Variants of an antibody Fv against a cyanobacterial CdiI immunity protein

The Fv covered a mixed surface on its target, a CdiI immunity protein domain-containing protein from Cyanobacteriota. On one side lay strands where glycines left the backbone exposed among acidic side chains, and on the other a helix presented aromatic and aliphatic groups. All structures and binding effects described here were computed, not measured.

Target sequence: MTAFLEAFWHGEGIGDGGDLEEALQAYVEVKPDDDDWPAACAAEGAEPRIERFASFEAYLDNEDALEVIPVSAQMIVDALAQRSA

Starting Fv: VH: EVQLLESGGGLVQPGGSLRLSCAASGFTFRLYFMSWVRQAPGKGLEWVSSISRRGSFTYYADSVKGRFTISRDNSKNTLYLQMNSLRAEDTAVYYCARIVFSGHPRGMIFDVWGQGTTVTVSS VL: QAVLTQPASLSASPGASASLTCTLRSGISVGSYPIYWYQQKPGSPPQYLLRYYSDSDKQQGSGVPSRFSGSKDASANAGILLISGLQSEDEADYYCMIWHDNSHVFGGGTKLTVL

Predicted complex (target, then binder):
């Protein structure tokens, strides 16, 4: 079964992926050329997080997320660095 | 104003290929699942394919699996449908549609549609 | 056997009500599925009308008049689109849809004539 991850920012879904690395790209894609963006994206009140579901079907059936992953500025920095590599 | 504009339709012989485009404007394209839905002349609606926000997930109707490829370029706000090995039964108006999630269980609603582009597969 | 079956046509008088059915095939239960409804007028793309899962889980499309409503008839294994107070502009094709087996499945459509 392929997991479904949804990325949130300011309480809204802004992206998705099949694993954490893919879902984190959603935050990078907001301002892909701004090196200061990871800190700004993770600023207090924005509450970036990723919710992981067992599958897309589970997501559609409104099952609970298996995991809720708070997203830190460092996680976004790491995702941005991978994009540049 | 939210708009979807399809292009790339035309006349093609069986076995041929065509690439459809759908230009999106008036909304943040990367935040939405997108879909292609077709309608043969005088017939009903048939869903063709859907794609997730970043393209990590794609879904196809059985009738087009292996022949059609959905893709998107979020930097260009454009949805694509590559159609290969075309058959007479692929003749239809092809609509681009935006998907929003609503309800419980989460449902996929085609809330905005383009005007369509016509594909005719004929010898 | 089609997943969703709709009657091909239905006629009703202005001011009357029309009840459009969307029957699920044997082996799948209407109680398990949100039923989506779309309207299509000649020469135009379809437009979303409403979704019905239950009385506590339903949603009207933006700008869709309240005279359009959804329901289910469990004994007939069917979703229902009710259009009350029929107006001439309600003359259109109506499609139901569900998400089933990793697919959006449409019914064949009902042509509603208002005479």
């Amino acid at each position: 079964m392929t997991a479904f991850l949804e990325a949130f920012w300011h309480g809204e879904g802004i992206g998705d992926g099949g694993d954490l690395e893919e879902a984190l790209q959603a935050y990078v894609e907001v301002k892909p050329d701004d090196d200061d963006w990871p800190a700004a994206c993770a600023a207090e009140g924005a509450e970036p997080r990723i919710e992981r579901f067992a599958s897309f079907e589970a997501y559609l059936d409104n099952e609970d997320a298996l995991e809720v992953i708070p997203v830190s500025a460092q996680m976004i920095v790491d995702a941005l660095a991978q994009r540049s590599a | 104003e939210v708009q979807l504009l399809e292009s790339g339709g035309g006349l093609v012989q069986p076995g041929g290929s065509l690439r459809l485009s759908c230009a999106a404007s008036g909304f943040t394209f990367r935040l939405y699942f997108m879909s292609w839905v077709r309608q043969a002349p005088g017939k009903g609606l048939e869903w063709v394919s859907s794609i997730s926000r970043r393209g990590s997930f794609t879904y196809y109707a059985d009738s087009v699996k292996g022949r059609f490829t959905i893709s998107r370029d979020n930097s260009k706000n454009t949805l694509y449908l590559q159609m290969n090995s075309l058959r007479a039964e692929d003749t239809a108006v092809y609509y681009c549609a935006r998907i929003v999630f609503s309800g419980h269980p989460r449902g996929m609603i085609f809330d905005v549609w383009g005007q369509g582009t016509t594909v005719t597969v004929s010898s | 056997q089609a997943v969703l079956t709709q009657p091909a046509s239905l006629s009703a008088s202005p001011g009357a009500s029309a009840s459009l059915t969307c029957t699920l095939r044997s082996g799948i239960s209407v109680g398990s599925y949100p039923i989506y409804w779309y309207q299509q007028k000649p020469g135009s793309p379809p437009q979303y009308l409403l979704r019905y899962y239950s009385d506590s889980d339903k949603q009207q499309g933006s700008g869709v008049p309240s005279r359009f409503s959804g329901s289910k008839d469990a004994s007939a294994n069917a979703g229902i689109l009710l259009i009350s107070g029929l107006q001439s502009e309600d003359e259109a094709d109506y499609y139901c849809m569900i998400w089933h087996d990793n697919s959006h499945v449409f019914g064949g459509g009902t042509k509603l004539t208002v005479l």

Numbering runs sequentially along each chain. Each mutant was built on and compared with the template, meaning the best design up to that point.

1. The short version for heavy S to D at position 52 with R to P at position 106 was worse predicted binding. Heavy S52 had hydrogen-bonded to target D16, and heavy R106 to the backbone of target Y59 and L60. The mutant could not be placed reliably, but aspartate would probably repel D16, and proline lacks both arginine's reach and a backbone NH.

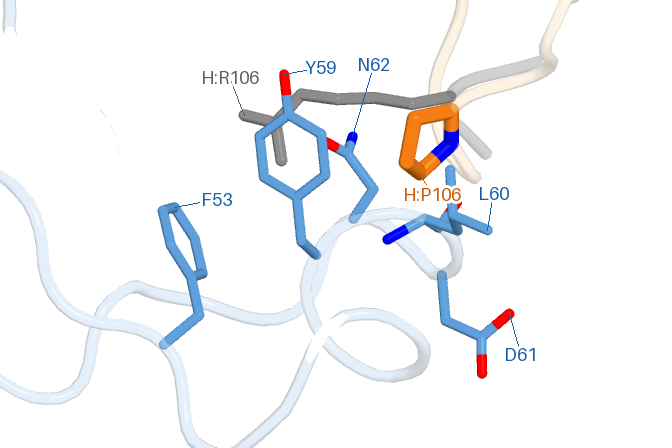
Heavy R to P at position 106, overlaid on the template's pose, with the old side chain gray, the new one orange and target residues including Y59, L60 and N62 blue. Each close-up shows one of several predicted models, with close polar atoms joined by dashes; the discussion ignores those that don't recur across predictions.

2. Heavy F to R at position 57 with R to K at position 106 gave a binder predicted to be looser than the template. Heavy F57 had lain against target T2, A3, F4, G17 and G18. No dependable pose emerged, though a charged side chain seemed a poor match for that patch, and lysine could not be expected to copy arginine's hydrogen-bond geometry.

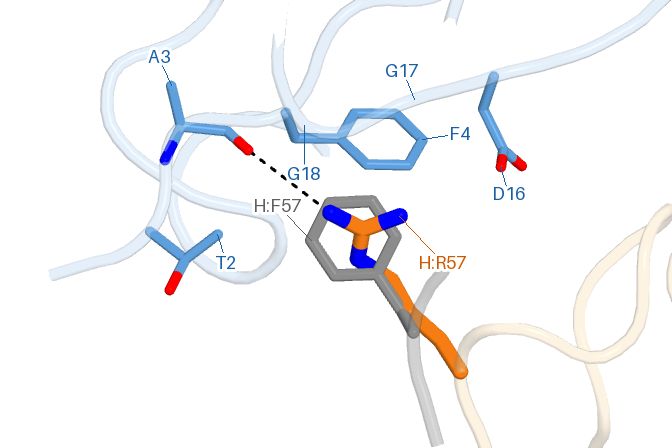
Heavy F to R at position 57, near target F4, G17 and G18.

3. Once heavy F to Y at position 33 and P to T at position 105 were introduced, the Fv was predicted to bind more loosely. Heavy F33 had touched target F4 and F56, while heavy P105 rested against target D61. The new geometry was uncertain. Burying a hydroxyl among aromatic rings, or relaxing CDR-H3 by removing a proline, could each have carried a cost.

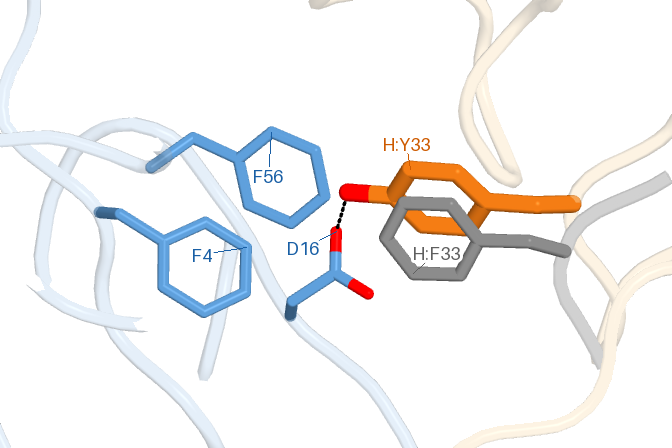
Heavy F to Y at position 33, with target F4, D16 and F56.

4. For heavy F to L at position 57 with Y to R at position 59, predicted affinity diminished against the template. Heavy F57 had covered the patch around target F4, and heavy Y59 had leaned on target F56. The mutant's contacts were unresolved, but it had given up flat rings that plausibly suited those phenylalanines.

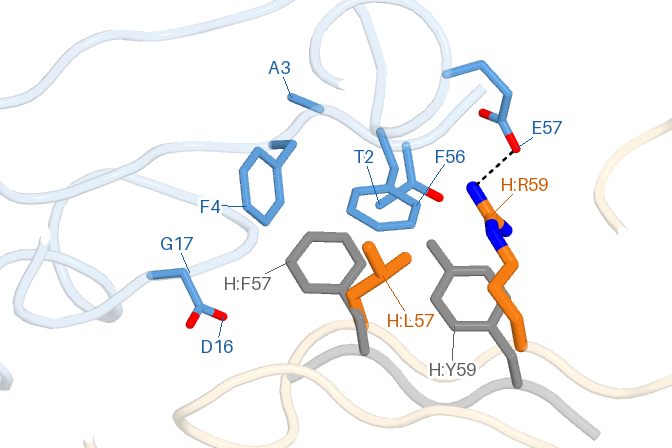
Heavy F to L at position 57 and Y to R at position 59, near target F4, G17 and F56.

5. Under heavy F to W at position 57 and R to L at position 106, the modelled interface became weaker. There was no trustworthy pose to inspect. Tryptophan may have been too bulky for the space beside target F4 and G17, and leucine had no polar group to replace arginine's hydrogen bond to the backbone of target Y59.

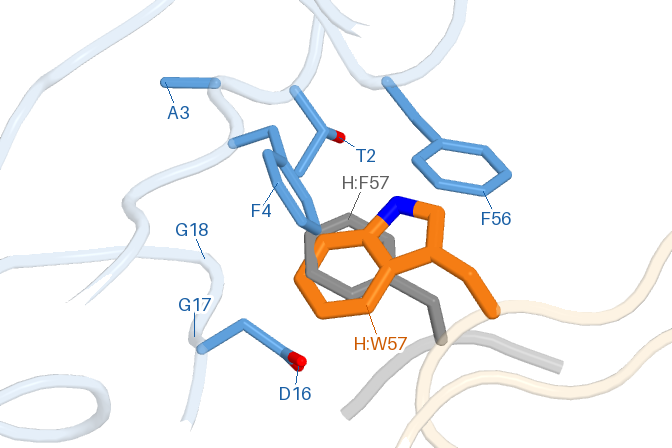
Heavy F to W at position 57, beside target F4, G17, G18 and F56.

6. In short, heavy L to S at position 31 with F to Y at position 33 meant worse predicted binding. Heavy L31 had made a hydrophobic contact with target I14 that serine would struggle to keep, although the mutant's placement was unreliable. Tyrosine at heavy 33, facing target F4 and F56, had now appeared in two poorer mutants, which made it suspect without isolating it.

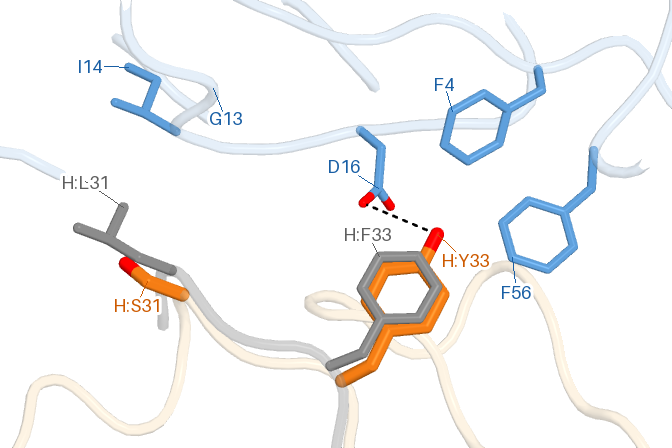
Heavy F to Y at position 33 and L to S at position 31, with target F4, I14 and F56.

7. The outcome of heavy F to D at position 57 with R to K at position 106 was a binder expected to be looser than the template. It had no well-defined pose. Aspartate would have replaced the ring against target F4 with a negative charge near target D16, while lysine may have held the backbone of target Y59 less well.

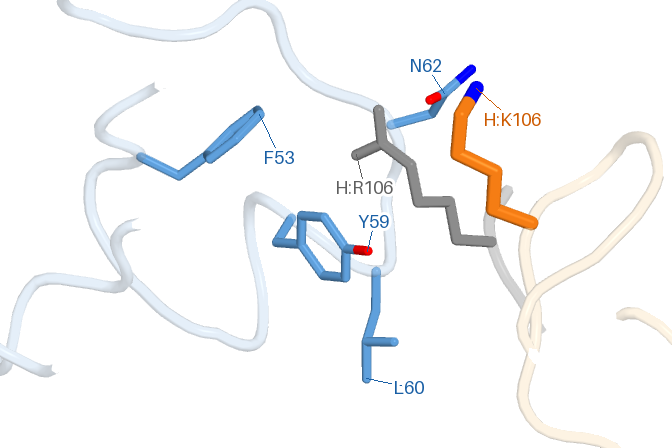
Heavy R to K at position 106, overlaid on the template's pose, with target F53, Y59, L60 and N62.

8. With heavy F to N at position 57 and P to S at position 105 in place, the Fv was predicted to hold the target more loosely. Small polar residues replaced the ring over target F4 and the proline beside target D61. Lost packing and a floppier loop were both plausible, but the complex was too uncertain to show either.

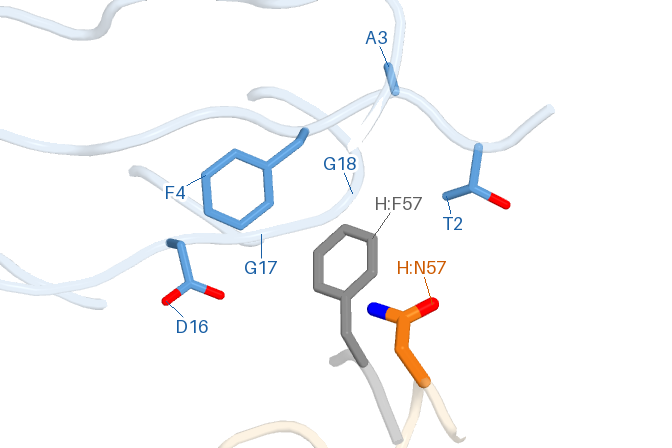
Heavy F to N at position 57, near target A3, F4 and G17.

9. For heavy F to Y at position 57 with H to P at position 104, predicted affinity improved greatly, and this mutant became the template. Heavy Y57 kept a ring against target F4, reached target F56 and hydrogen-bonded to the backbone of target A3. Heavy P104 gave up histidine's hydrogen bond to target N62 and made no lasting contact, so any benefit from it probably came through the shape of CDR-H3. Consistent with that, heavy R106 gained contact with target F53 and a backbone hydrogen bond to N62. Heavy Y59 also reached target L60, whereas heavy F33 left target F4, and heavy S52 and the R53 backbone lost their hydrogen bonds to target D16. Neither mutation could be credited alone.

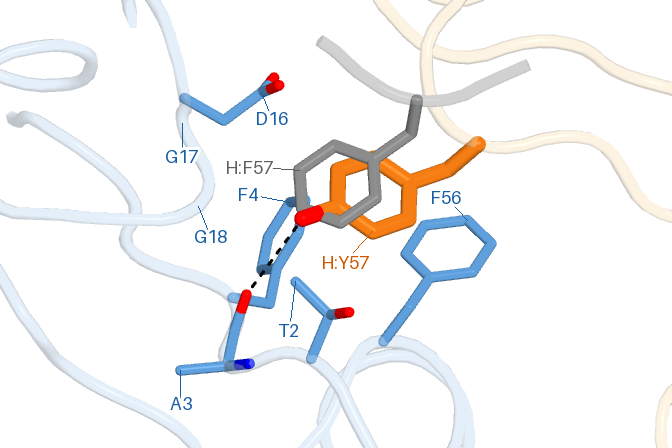
Heavy F to Y at position 57, with target A3, F4, G17 and F56.

10. Under heavy F to K at position 101 and R to N at position 106, the computed interface weakened. Heavy F101 had rested on target Y59, and lysine instead formed a salt bridge with target E6. Heavy N106 still bonded to the backbone of target Y59 and now touched L60, but lost arginine's contact with target F53 and the backbone hydrogen bond to N62. The new charge pair apparently did not repay those losses.

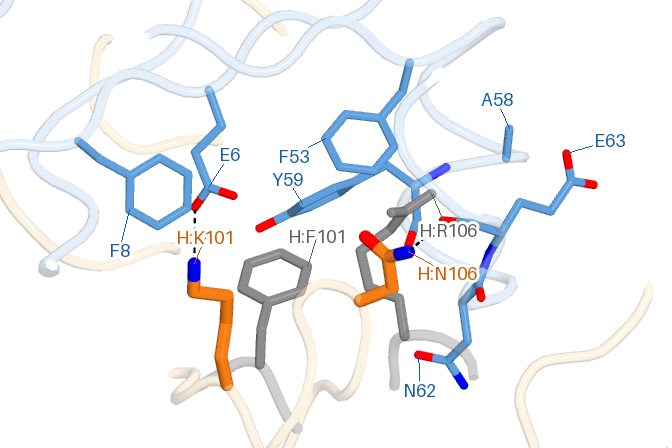
Heavy R to N at position 106 and F to K at position 101, with the template overlaid on the new pose, near target E6, F53, Y59 and N62.

11. The short version for heavy R to S at position 54 with T to S at position 58 was better predicted binding, and both mutations were carried forward. In the template, heavy R54 had bonded to the backbone of target D16, whereas serine sat against that aspartate and hydrogen-bonded to it. Heavy S52 and the R53 backbone regained their bonds to D16, and heavy F33 met target Y59. Heavy S58 only grazed target F56, where threonine had made no lasting contact. The smaller pair perhaps let CDR-H2 settle around the aspartate.

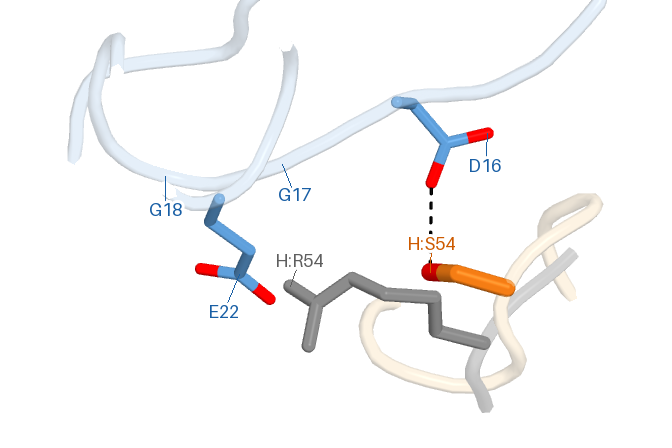
Heavy R to S at position 54, with target D16, G17, G18 and E22.

12. Heavy Y to F at position 57 with S to Y at position 58 gave a binder predicted to be far tighter, which became the template. Heavy F57 kept tyrosine's packing against target T2, F4, G17, G18 and F56 but lost its hydrogen bonds to the backbone of A3, G17 and G18, suggesting that the ring mattered more than the hydroxyl. Heavy Y58, like serine, merely brushed target F56. The contacts did not explain so large a gain.

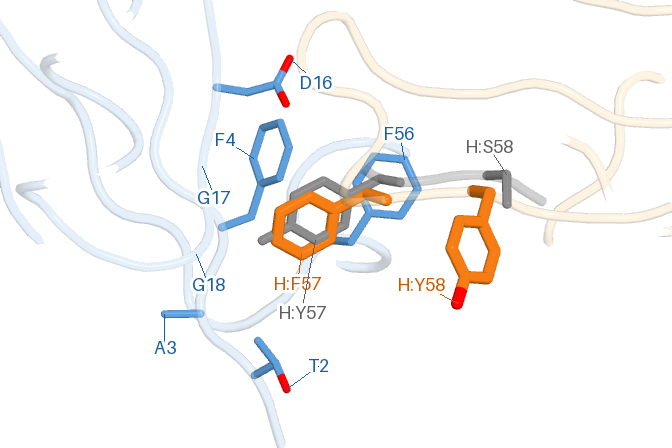
Heavy Y to F at position 57 and S to Y at position 58, near target F4, G17, G18 and F56.

13. Once heavy S to L at position 52 and R to K at position 53 were introduced, the Fv was predicted to bind far more loosely. Leucine exchanged serine's hydrogen bond to target D16 for packing against target F4 and F56. Lysine kept the salt bridge to target E6 but not the one to D16. Other contacts shifted too, with heavy F57 moving from target F56 to D16. Stripping that aspartate of polar partners was a likely cost.

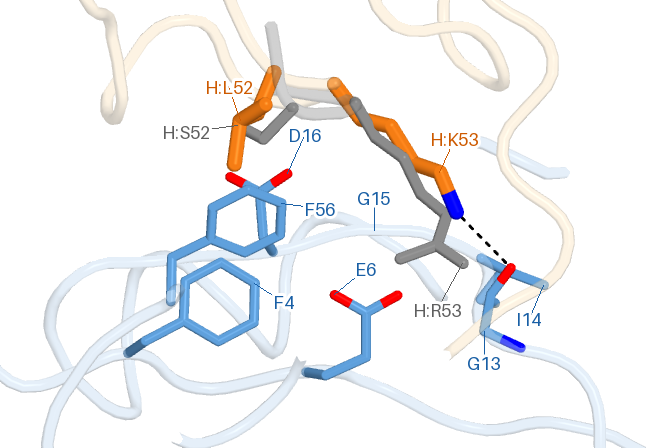
Heavy R to K at position 53 and S to L at position 52, with target F4, E6, D16 and F56.

14. For heavy R to I at position 53 with S to R at position 54, predicted affinity fell sharply. Heavy R53 had bridged target E6 and D16 while lying along G13 to G15, and heavy S54 had bonded to D16. No reliable pose was obtained, but isoleucine could not pair with either acid, and an arginine one position along apparently did not substitute.

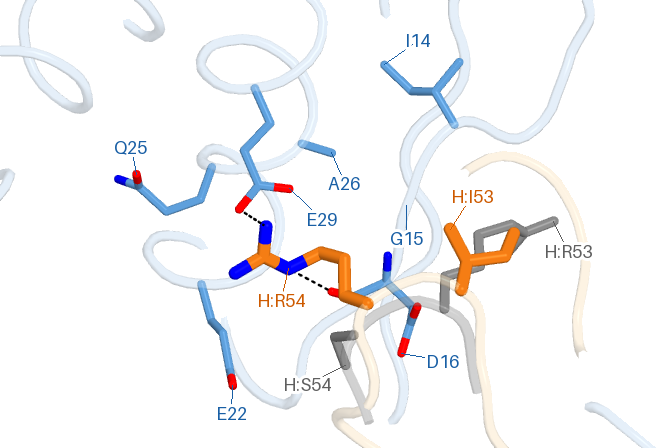
Heavy R to I at position 53 and S to R at position 54, near target G15, D16, E22 and E29.

15. Under heavy F to T at position 57 and R to E at position 106, the modelled interface became far weaker. In the template, heavy R106 had lain against target F53, Y59 and N62 and bonded to N62 and the backbone of Y59 and E63. The mutant's arrangement remained uncertain. Glutamate could not donate hydrogen bonds to those carbonyls, and threonine was probably too small to cover target F4 and F56.

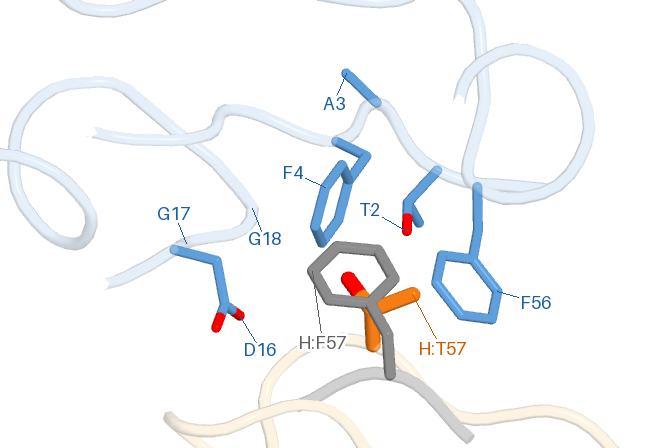
Heavy F to T at position 57, beside target F4, G17, G18 and F56.

16. Put briefly, heavy S to N at position 52 with R to Y at position 53 meant worse predicted binding. Asparagine retained a hydrogen bond to target D16 and tyrosine made one to target E6, but arginine's salt bridges were gone. Heavy S54 no longer packed against D16, heavy S56 lost its bond to target E22, and light W99 lost its bond to the backbone of target L60. Neutral donors seemed to replace the charge only in part.

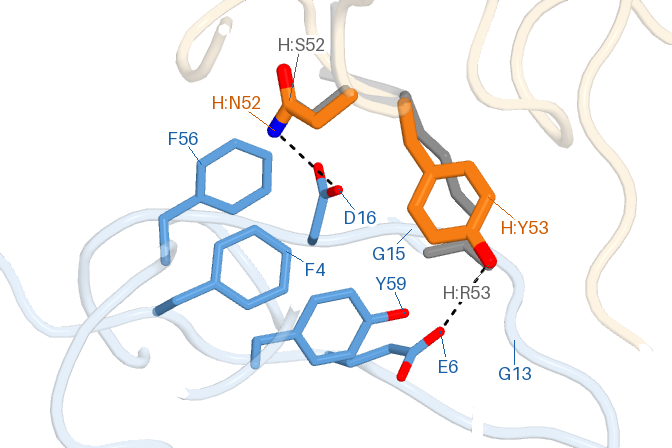
Heavy R to Y at position 53 and S to N at position 52, with target E6, G15, D16 and F56.

17. The outcome of heavy R to W at position 30 with S to R at position 52 was a binder expected to be far looser than the template. Tryptophan could not keep the salt bridge from heavy R30 to target E29. Arginine at heavy 52, despite a charge complementary to target D16, may have been too large for serine's place. Without a dependable pose, the cause remained open.

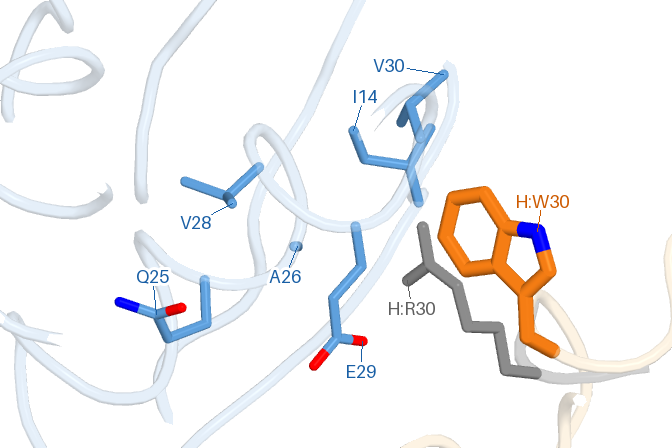
Heavy R to W at position 30, near target I14, Q25, A26 and E29.

The best design overall was mutant 12, predicted to bind far better than the start and with a confidently modelled interface. It carried heavy R to S at position 54, T to Y at position 58 and H to P at position 104, with heavy 57 back at phenylalanine.

Final Fv: VH: EVQLLESGGGLVQPGGSLRLSCAASGFTFRLYFMSWVRQAPGKGLEWVSSISRSGSFYYYADSVKGRFTISRDNSKNTLYLQMNSLRAEDTAVYYCARIVFSGPPRGMIFDVWGQGTTVTVSS VL: QAVLTQPASLSASPGASASLTCTLRSGISVGSYPIYWYQQKPGSPPQYLLRYYSDSDKQQGSGVPSRFSGSKDASANAGILLISGLQSEDEADYYCMIWHDNSHVFGGGTKLTVL

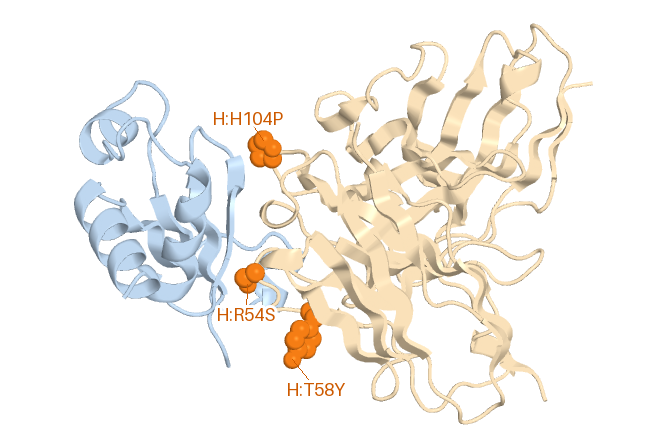
The whole final complex, with the target pale blue, the binder pale orange and side chains that differ from the start as orange spheres.

On the target's strands, the predictions favored an arginine at heavy 53 spanning target E6 and D16, flanked by small hydrogen-bonding serines at heavy 52 and 54. Beside them they favored a six-membered aromatic ring at heavy 57 over target F4, G17 and G18, while heavy R30 and S56 met target E29 and E22.

On the helix, the preferred design covered target F56, Y59 and L60 with the aromatic and hydrophobic side chains of heavy F33, Y59, F101 and M108 and light W99, and used an arginine at heavy 106 to reach the backbone at the helix end. Heavy P104 and Y58 accompanied the large predicted gains despite little direct contact. Because the mutations came in pairs, individual effects remained inferences, but the predictions argued against enlarging heavy 52, replacing the arginine at heavy 53 or 106, adding a hydroxyl at heavy 33, or putting tryptophan or a nonaromatic residue at heavy 57.